Client: How can a small protein grip an exposed strand edge, where backbone groups need partners amid charged and greasy side chains? My target is hydrogenase maturation factor HypA from Methanosarcina.

Target sequence: MHEYSIACEIFEQVIETAKVHGALEVRHVTLEMGRLSHTNPEQLSFCFKAIAEGSIAENAEFIVETIPPSLECECGYTGTVDETQIGKNDELQSELLEYIAALECPVCGKNARIIGGRELIVKSIEIETEVEQ

Starting minibinder: GRRRDRFFFIGPDDDEARFYREANNDDGEVVFIAPRPYERAALRYARALRRRGVRARVYRRVGRRYVEVPVQ

This is the structural model for those sequences.
């Protein structure tokens, strides 16, 4: 299952980082998920919670931040894609890709290059540690 | 006692102003974890936080290994 495999990788990264730094508990995990990642955030969160049972991340809040694609143009423009123009393409990914391939630079009108939007990365974690007196 | 530390995994879309606004300056420490291309940026972010009085550290991430990089 796509989301389960991804959740396992995220969990491993979170636990490795937390344990290296002496964590007693992971309080929350923030994930950046690109709009183009083909990943359902609710299903990903459910999988993470199931994998984390019995670990120091068992009660962690799993926060998914959605990141819009960015575009870059030879004219020097960089900016984010207007998500309202993407519409709701949750059912038809090929329509989203065709829309993105046709994006024009808002400054010069040339075809722009997409430079992101497929990321699925751990952005941050918060841990609780024991402090020496 | 217990404290909360926050880890930021540094990537291409980060900038100094973001971490300055988002830093936790309670008793906790802020840790930047950066792959090599972003190590200098992470050091810059950590120094900015230290000037503000926030405890900050930087780790270089190489694959799945973490090596602390001295700040300053």
């Amino acid at each position: 299952m796509h989301e389960y495999s991804i959740a396992c990788e995220i969990f491993e990264q979170v636990i490795e980082t937390a344990k290296v730094h002496g964590a007693l508990e992971v309080r929350h995990v923030t994930l950046e998920m690109g709009r183009l990642s083909h990943t359902n955030p609710e299903q990903l969160s459910f999988c993470f919670k199931a994998i984390a049972e019995g670990s120091i991340a068992e009660n962690a809040e799993f926060i998914v931040e959605t990141i819009p694609p960015s575009l870059e143009c030879e004219c020097g423009y960089t900016g984010t894609v207007d998500e309202t123009q993407i519409g709701k393409n949750d059912e038809l990914q090929s329509e989203l890709l065709e829309y993105i391939a046709a994006l024009e630079c808002p400054v010069c009108g040339k075809n722009a290059r997409i430079i992101g939007g497929r990321e699925l990365i751990v952005k941050s974690i918060e841990i609780e540690t024991e402090v020496e007196q | 006692g217990r404290r909360r530390d926050r880890f930021f995994f540094i990537g291409p879309d980060d900038d100094e102003a973001r971490f300055y606004r988002e830093a936790n300056n309670d008793d906790g420490e802020v840790v930047f974890i950066a792959p090599r291309p972003y190590e200098r940026a992470a050091l810059r972010y950590a120094r900015a936080l230290r000037r503000r009085g926030v405890r900050a550290r930087v780790y270089r991430r190489v694959g799945r290994r973490y090596v602390e990089v001295p700040v300053q």

Consultant: The binder's first strand pairs with the target's Lys123 to Val131, while other side chains reach a neighbouring target helix. All structures and outcomes here are computed, with none checked by experiment. Each mutant is compared with the template, the best design so far.

Client: Could Phe9Lys boost the binder's predicted affinity?

Consultant: No, it likely reduces it sharply. The binder's Phe9, in the first strand, rests against target Thr17, Val122 and Ser124 and pairs with the backbone of Lys123. With lysine, no reliable binding arrangement emerges, perhaps because a charge is costly to bury there.

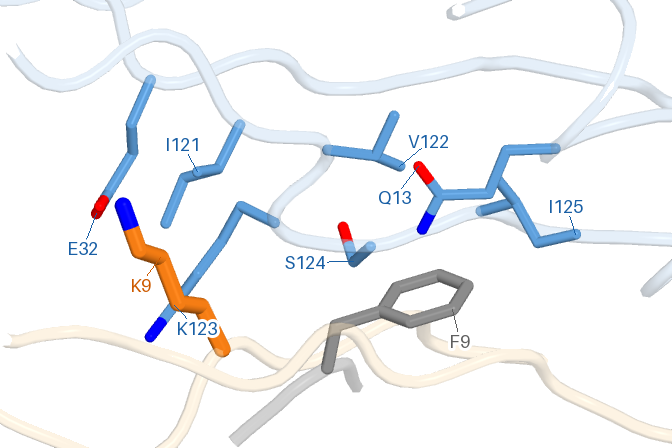
Phe9Lys overlaid on the earlier pose near target Val122 and Ser124, with the old side chain gray, the new orange and target residues blue. Only one of the repeated predictions is pictured each time, with dashes for its possible hydrogen bonds; the text follows the consensus of the predictions, so the two can differ.

Client: Does Tyr59Leu render the binder less effective?

Consultant: No, it is predicted to be more effective, and becomes the template. Both residues, on the binder's third strand, touch target His21. A compact hydrophobic group may fit better, though that shared contact doesn't explain the gain.

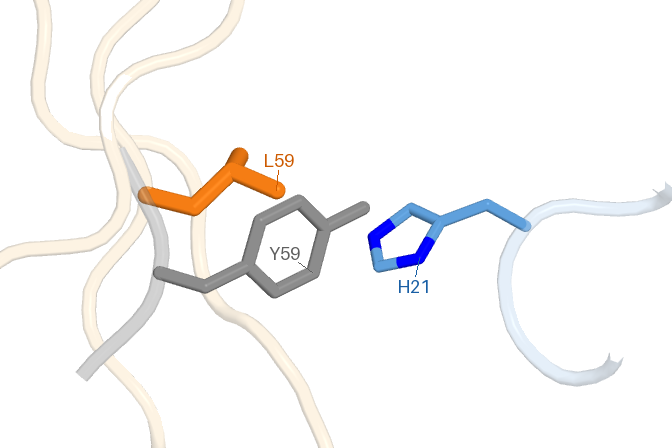
Tyr59Leu beside target His21.

Client: Is the Tyr66Arg mutant going to bind worse?

Consultant: No, about equally, by prediction. In the template, this fourth-strand tyrosine lies against target Val20 and His21. Arginine instead hydrogen-bonds to target Thr17, while binder Leu59 and Arg61 lose their target contacts. The changes may offset each other, and tyrosine stays.

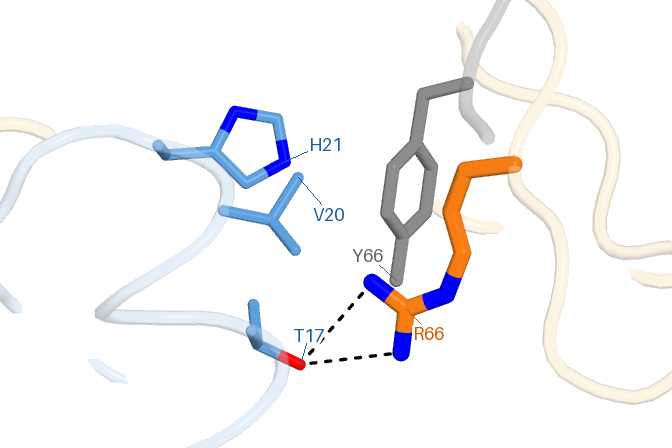
Tyr66Arg with target Thr17, Val20 and His21.

Client: Good or bad for binding: Arg3Asn?

Consultant: Neither, the prediction says, so arginine remains. Asparagine gives up packing against target Val131 but keeps the backbone hydrogen bond to Thr129, which may be what matters at this first-strand position.

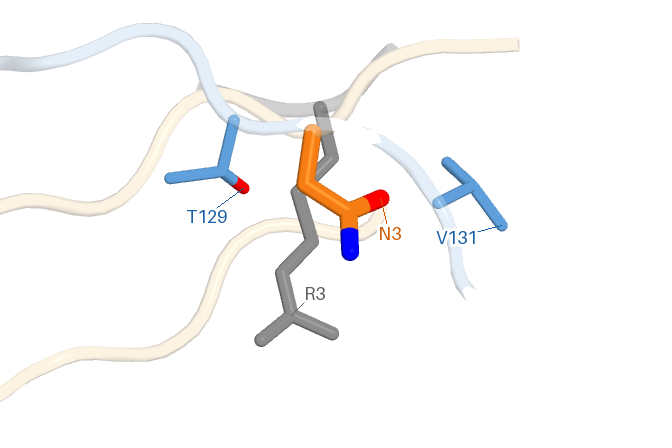
Arg3Asn alongside target Thr129 and Val131.

Client: If Asp5Ile were adopted, would it be worth keeping?

Consultant: Yes, predicted binding improves, and it joins Leu59 in the template. Aspartate offers only a backbone hydrogen bond to target Ile127. Isoleucine keeps that and nestles against target Ile127 and Thr129, while neighbouring contacts shift. Its branched, nonpolar side chain probably suits both the strand and this surface.

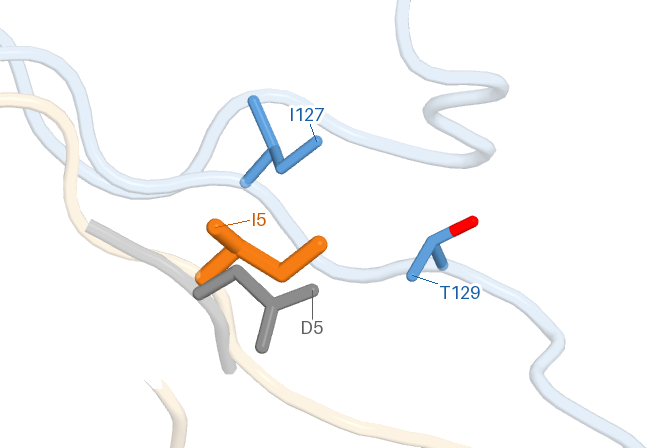
Asp5Ile opposite target Ile127 and Thr129.

Client: Could Arg61Lys strengthen binding?

Consultant: No, binding is expected to stay level, so the template stands. Either side chain forms a salt bridge from the binder's third strand to Glu16 on the target helix.

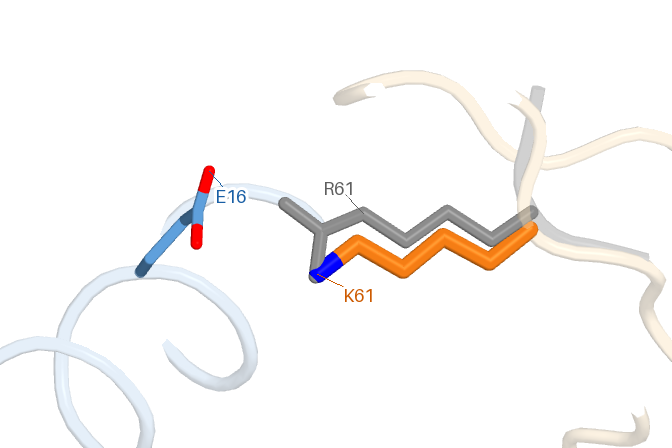
Arg61Lys near target Glu16.

Client: Does Phe9Leu make the binder less effective?

Consultant: No, it is modelled as equally effective, and phenylalanine stays. Leucine loses the ring's packing against target Val122 and Ile125 but preserves the backbone bonds to Lys123. An aromatic ring seems dispensable if the replacement is hydrophobic and fits a strand.

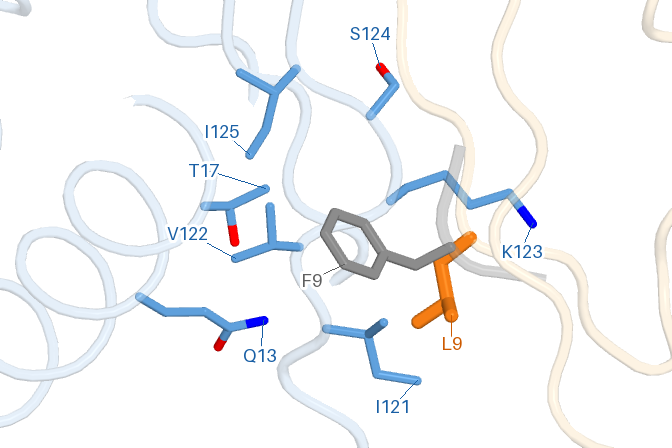
Phe9Leu among target Val122, Lys123 and Ile125.

Client: Will the Phe7Tyr mutant bind worse?

Consultant: Yes, it is predicted to. The binder's Phe7 reaches from the first strand to target Thr17, His21 and Ile127, spanning helix and strand. Tyrosine keeps the backbone pairing but loses Thr17, and binder Ile5 stops packing against target Ile127. The added hydroxyl may be hard to accommodate in that groove.

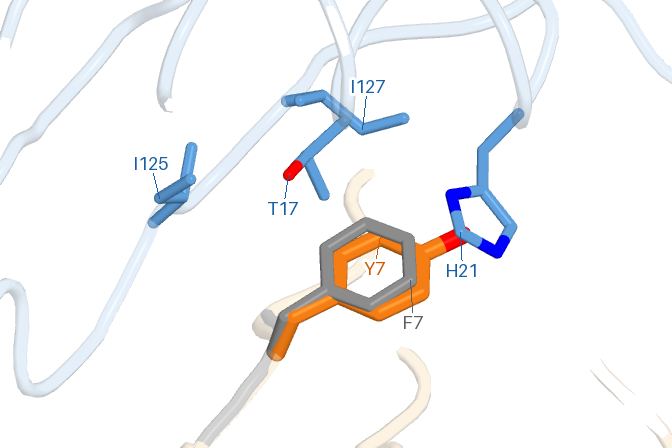
Phe7Tyr with target Thr17, His21, Ile125 and Ile127.

Client: Is Arg64Lys good or bad for binding?

Consultant: Neither, as computed, so it isn't adopted. The binder's loop arginine forms a salt bridge with target Glu16, whereas lysine only grazes Glu16 and Val20. That bridge apparently adds little.

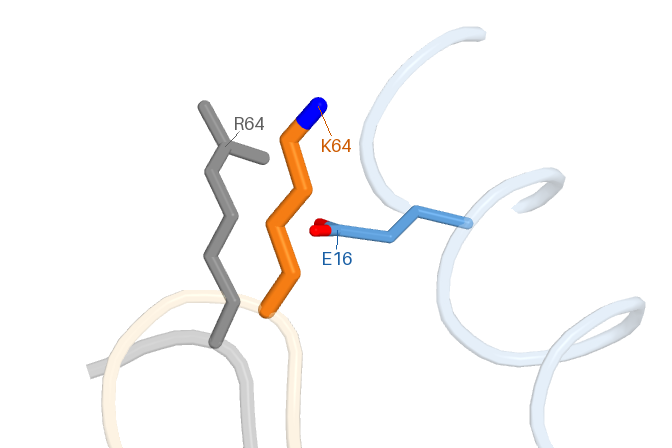
Arg64Lys beside target Glu16.

Client: Would Ile5Ser be worth keeping?

Consultant: No, predicted binding declines. Serine retains the backbone bond to target Ile127 but loses isoleucine's packing against Ile127 and Thr129. It is probably too small and polar to cover that patch.

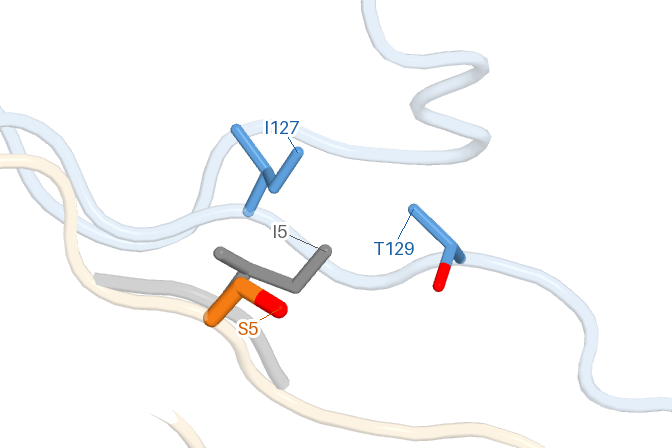
Ile5Ser opposite target Ile127 and Thr129.

Client: Could Val62Arg boost affinity?

Consultant: No, expected binding drops steeply, and the mutant has no dependable placement on the target. Val62, on the binder's third strand, makes no lasting target contact, so contacts don't explain this. Arginine might disturb the binder's own fold.

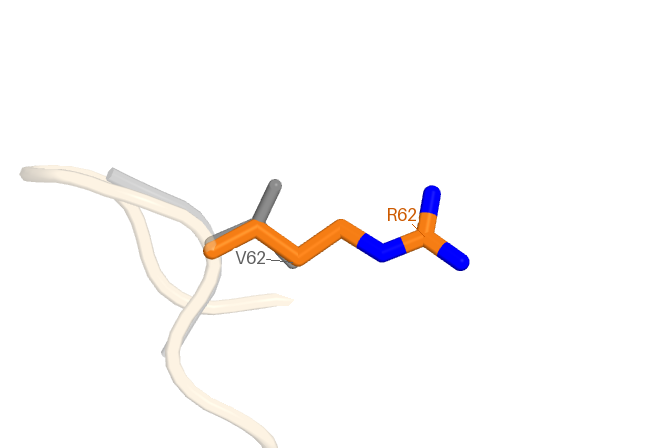
Val62Arg overlaid on the earlier pose, with no target residue close enough to draw.

Client: Does Ile5Tyr leave the binder less effective?

Consultant: Yes, far less, by prediction. Like isoleucine, tyrosine touches target Ile127 and Thr129 and keeps the backbone bond, so the contacts alone give no reason. Its long ring may be a poor match in shape.

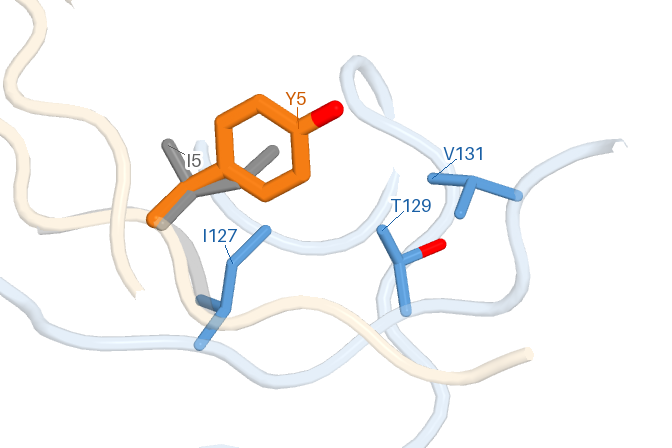
Ile5Tyr with target Ile127, Thr129 and Val131.

Client: Is the Phe8Leu mutant going to bind worse?

Consultant: Yes, it is expected to be much worse. The binder's Phe8 lies against target Ser124 across the paired strands, and with leucine the docking becomes uncertain. The broad ring may provide coverage, or support for its own strand, that leucine cannot.

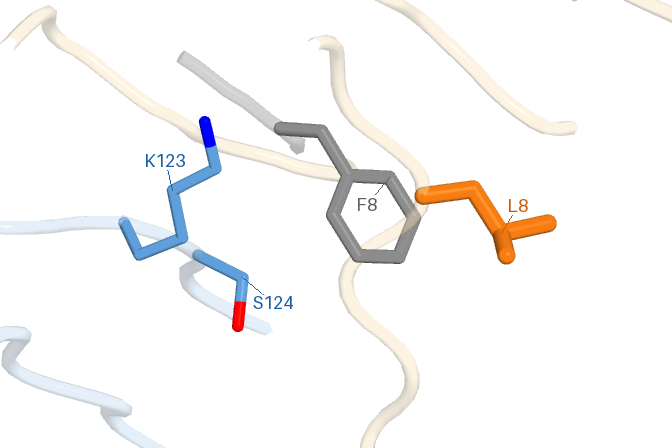
Phe8Leu overlaid on the earlier pose near target Lys123 and Ser124.

Client: Good or bad for binding: Arg4Gln?

Consultant: Very bad, in the prediction, with no convincing complex. The binder's first-strand Arg4 leans on target Arg27 despite their like charges. Arginines can stack their flat ends, and target Glu126 and Glu128 are nearby, so the positive charge may be better placed than it looks.

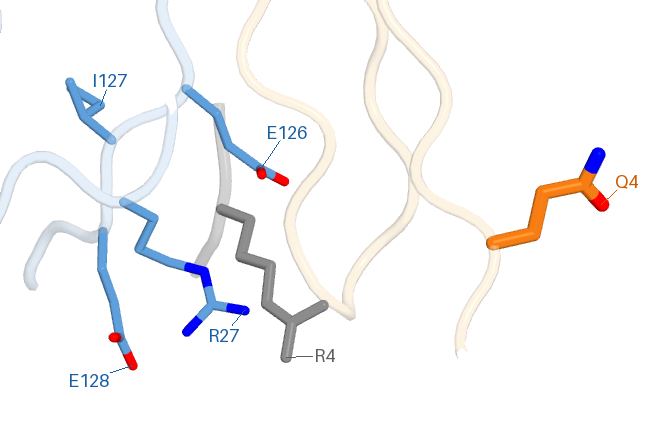
Arg4Gln overlaid on the earlier pose near target Arg27, Glu126 and Glu128.

Client: If Phe9Pro were adopted, would it earn its place?

Consultant: No, modelled binding declines greatly. Packing against target Val122 and Ile125 disappears, as do the backbone bonds to Lys123 and binder Asp14's salt bridge to that lysine. Proline lacks an amide hydrogen and constrains the backbone, which probably unzips this end of the pairing.

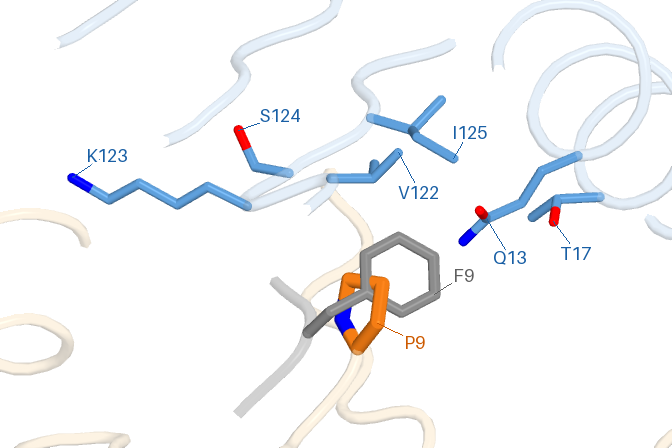
Phe9Pro among target Val122, Lys123 and Ile125.

Client: Could Arg61Val improve binding?

Consultant: No, computed binding stays level, and arginine remains. Valine gives up the salt bridge to target Glu16. Since lysine keeps that bridge and fares similarly, it seems to contribute little.

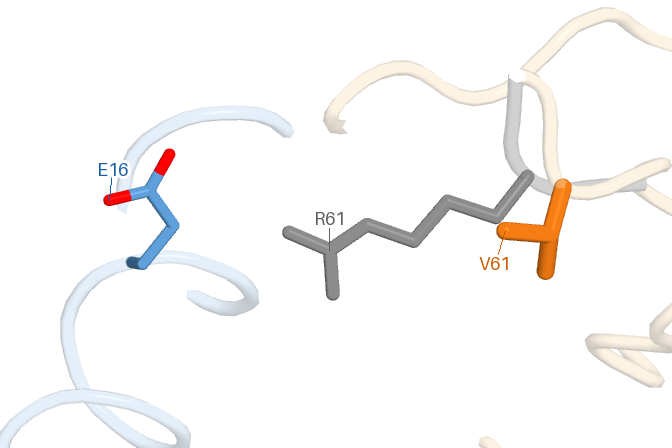
Arg61Val near target Glu16.

Client: Does Ile5Asn render the binder less effective?

Consultant: Yes, by a wide predicted margin. The backbone bond to target Ile127 survives, but packing against Ile127 and Thr129 goes. Asparagine is polar and generally a poor strand former, and both traits may count against it.

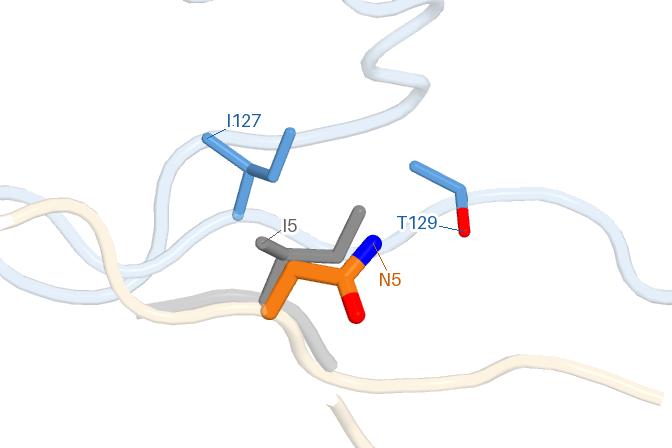
Ile5Asn opposite target Ile127 and Thr129.

Client: Will the Gly1Tyr mutant bind worse?

Consultant: Yes, far worse, as modelled. Gly1 begins the binder's first strand with a backbone hydrogen bond to target Val131, whereas the mutant finds no well-defined position on the target. Crowding is possible, but the contacts don't establish a cause.

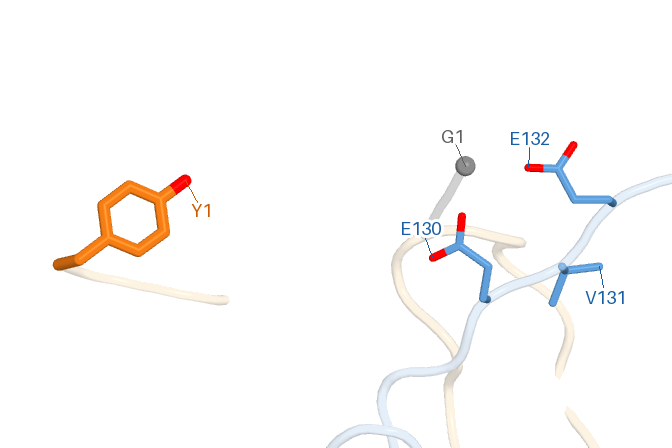
Gly1Tyr overlaid on the earlier pose near target Glu130, Val131 and Glu132.

Client: Which design comes out best overall?

Consultant: The one carrying the substitutions Tyr59Leu and Asp5Ile. It is predicted to bind far better than the start, with a confidently modelled interface.

Its sequence: GRRRIRFFFIGPDDDEARFYREANNDDGEVVFIAPRPYERAALRYARALRRRGVRARVLRRVGRRYVEVPVQ

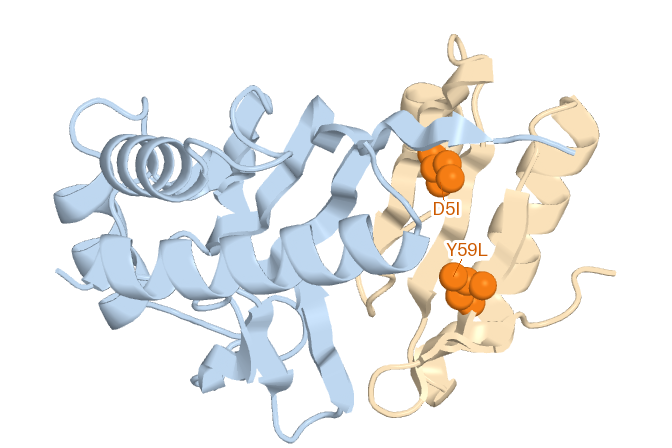
The whole final complex, with the target pale blue, the binder pale orange, and binder Ile5 and Leu59 as orange spheres.

Client: So what does this target want from a binder?

Consultant: The predictions favor an unbroken strand paired with target Lys123 to Val131, carrying well-fitted hydrophobic side chains. On the binder, that means isoleucine at position 5 against target Ile127 and Thr129, phenylalanine at 7 and 8, and phenylalanine or leucine at 9. Leucine is preferred to tyrosine at binder position 59, against target His21. The binder's Gly1, Arg4 and Val62 look worth preserving, though each is compared with just one alternative.

Binder positions 3, 61, 64 and 66 appear more forgiving, and either salt bridge to target Glu16 can go individually at little predicted cost. The predictions disfavor small polar residues or tyrosine at position 5, an added hydroxyl at 7, leucine at 8, and lysine or proline at 9.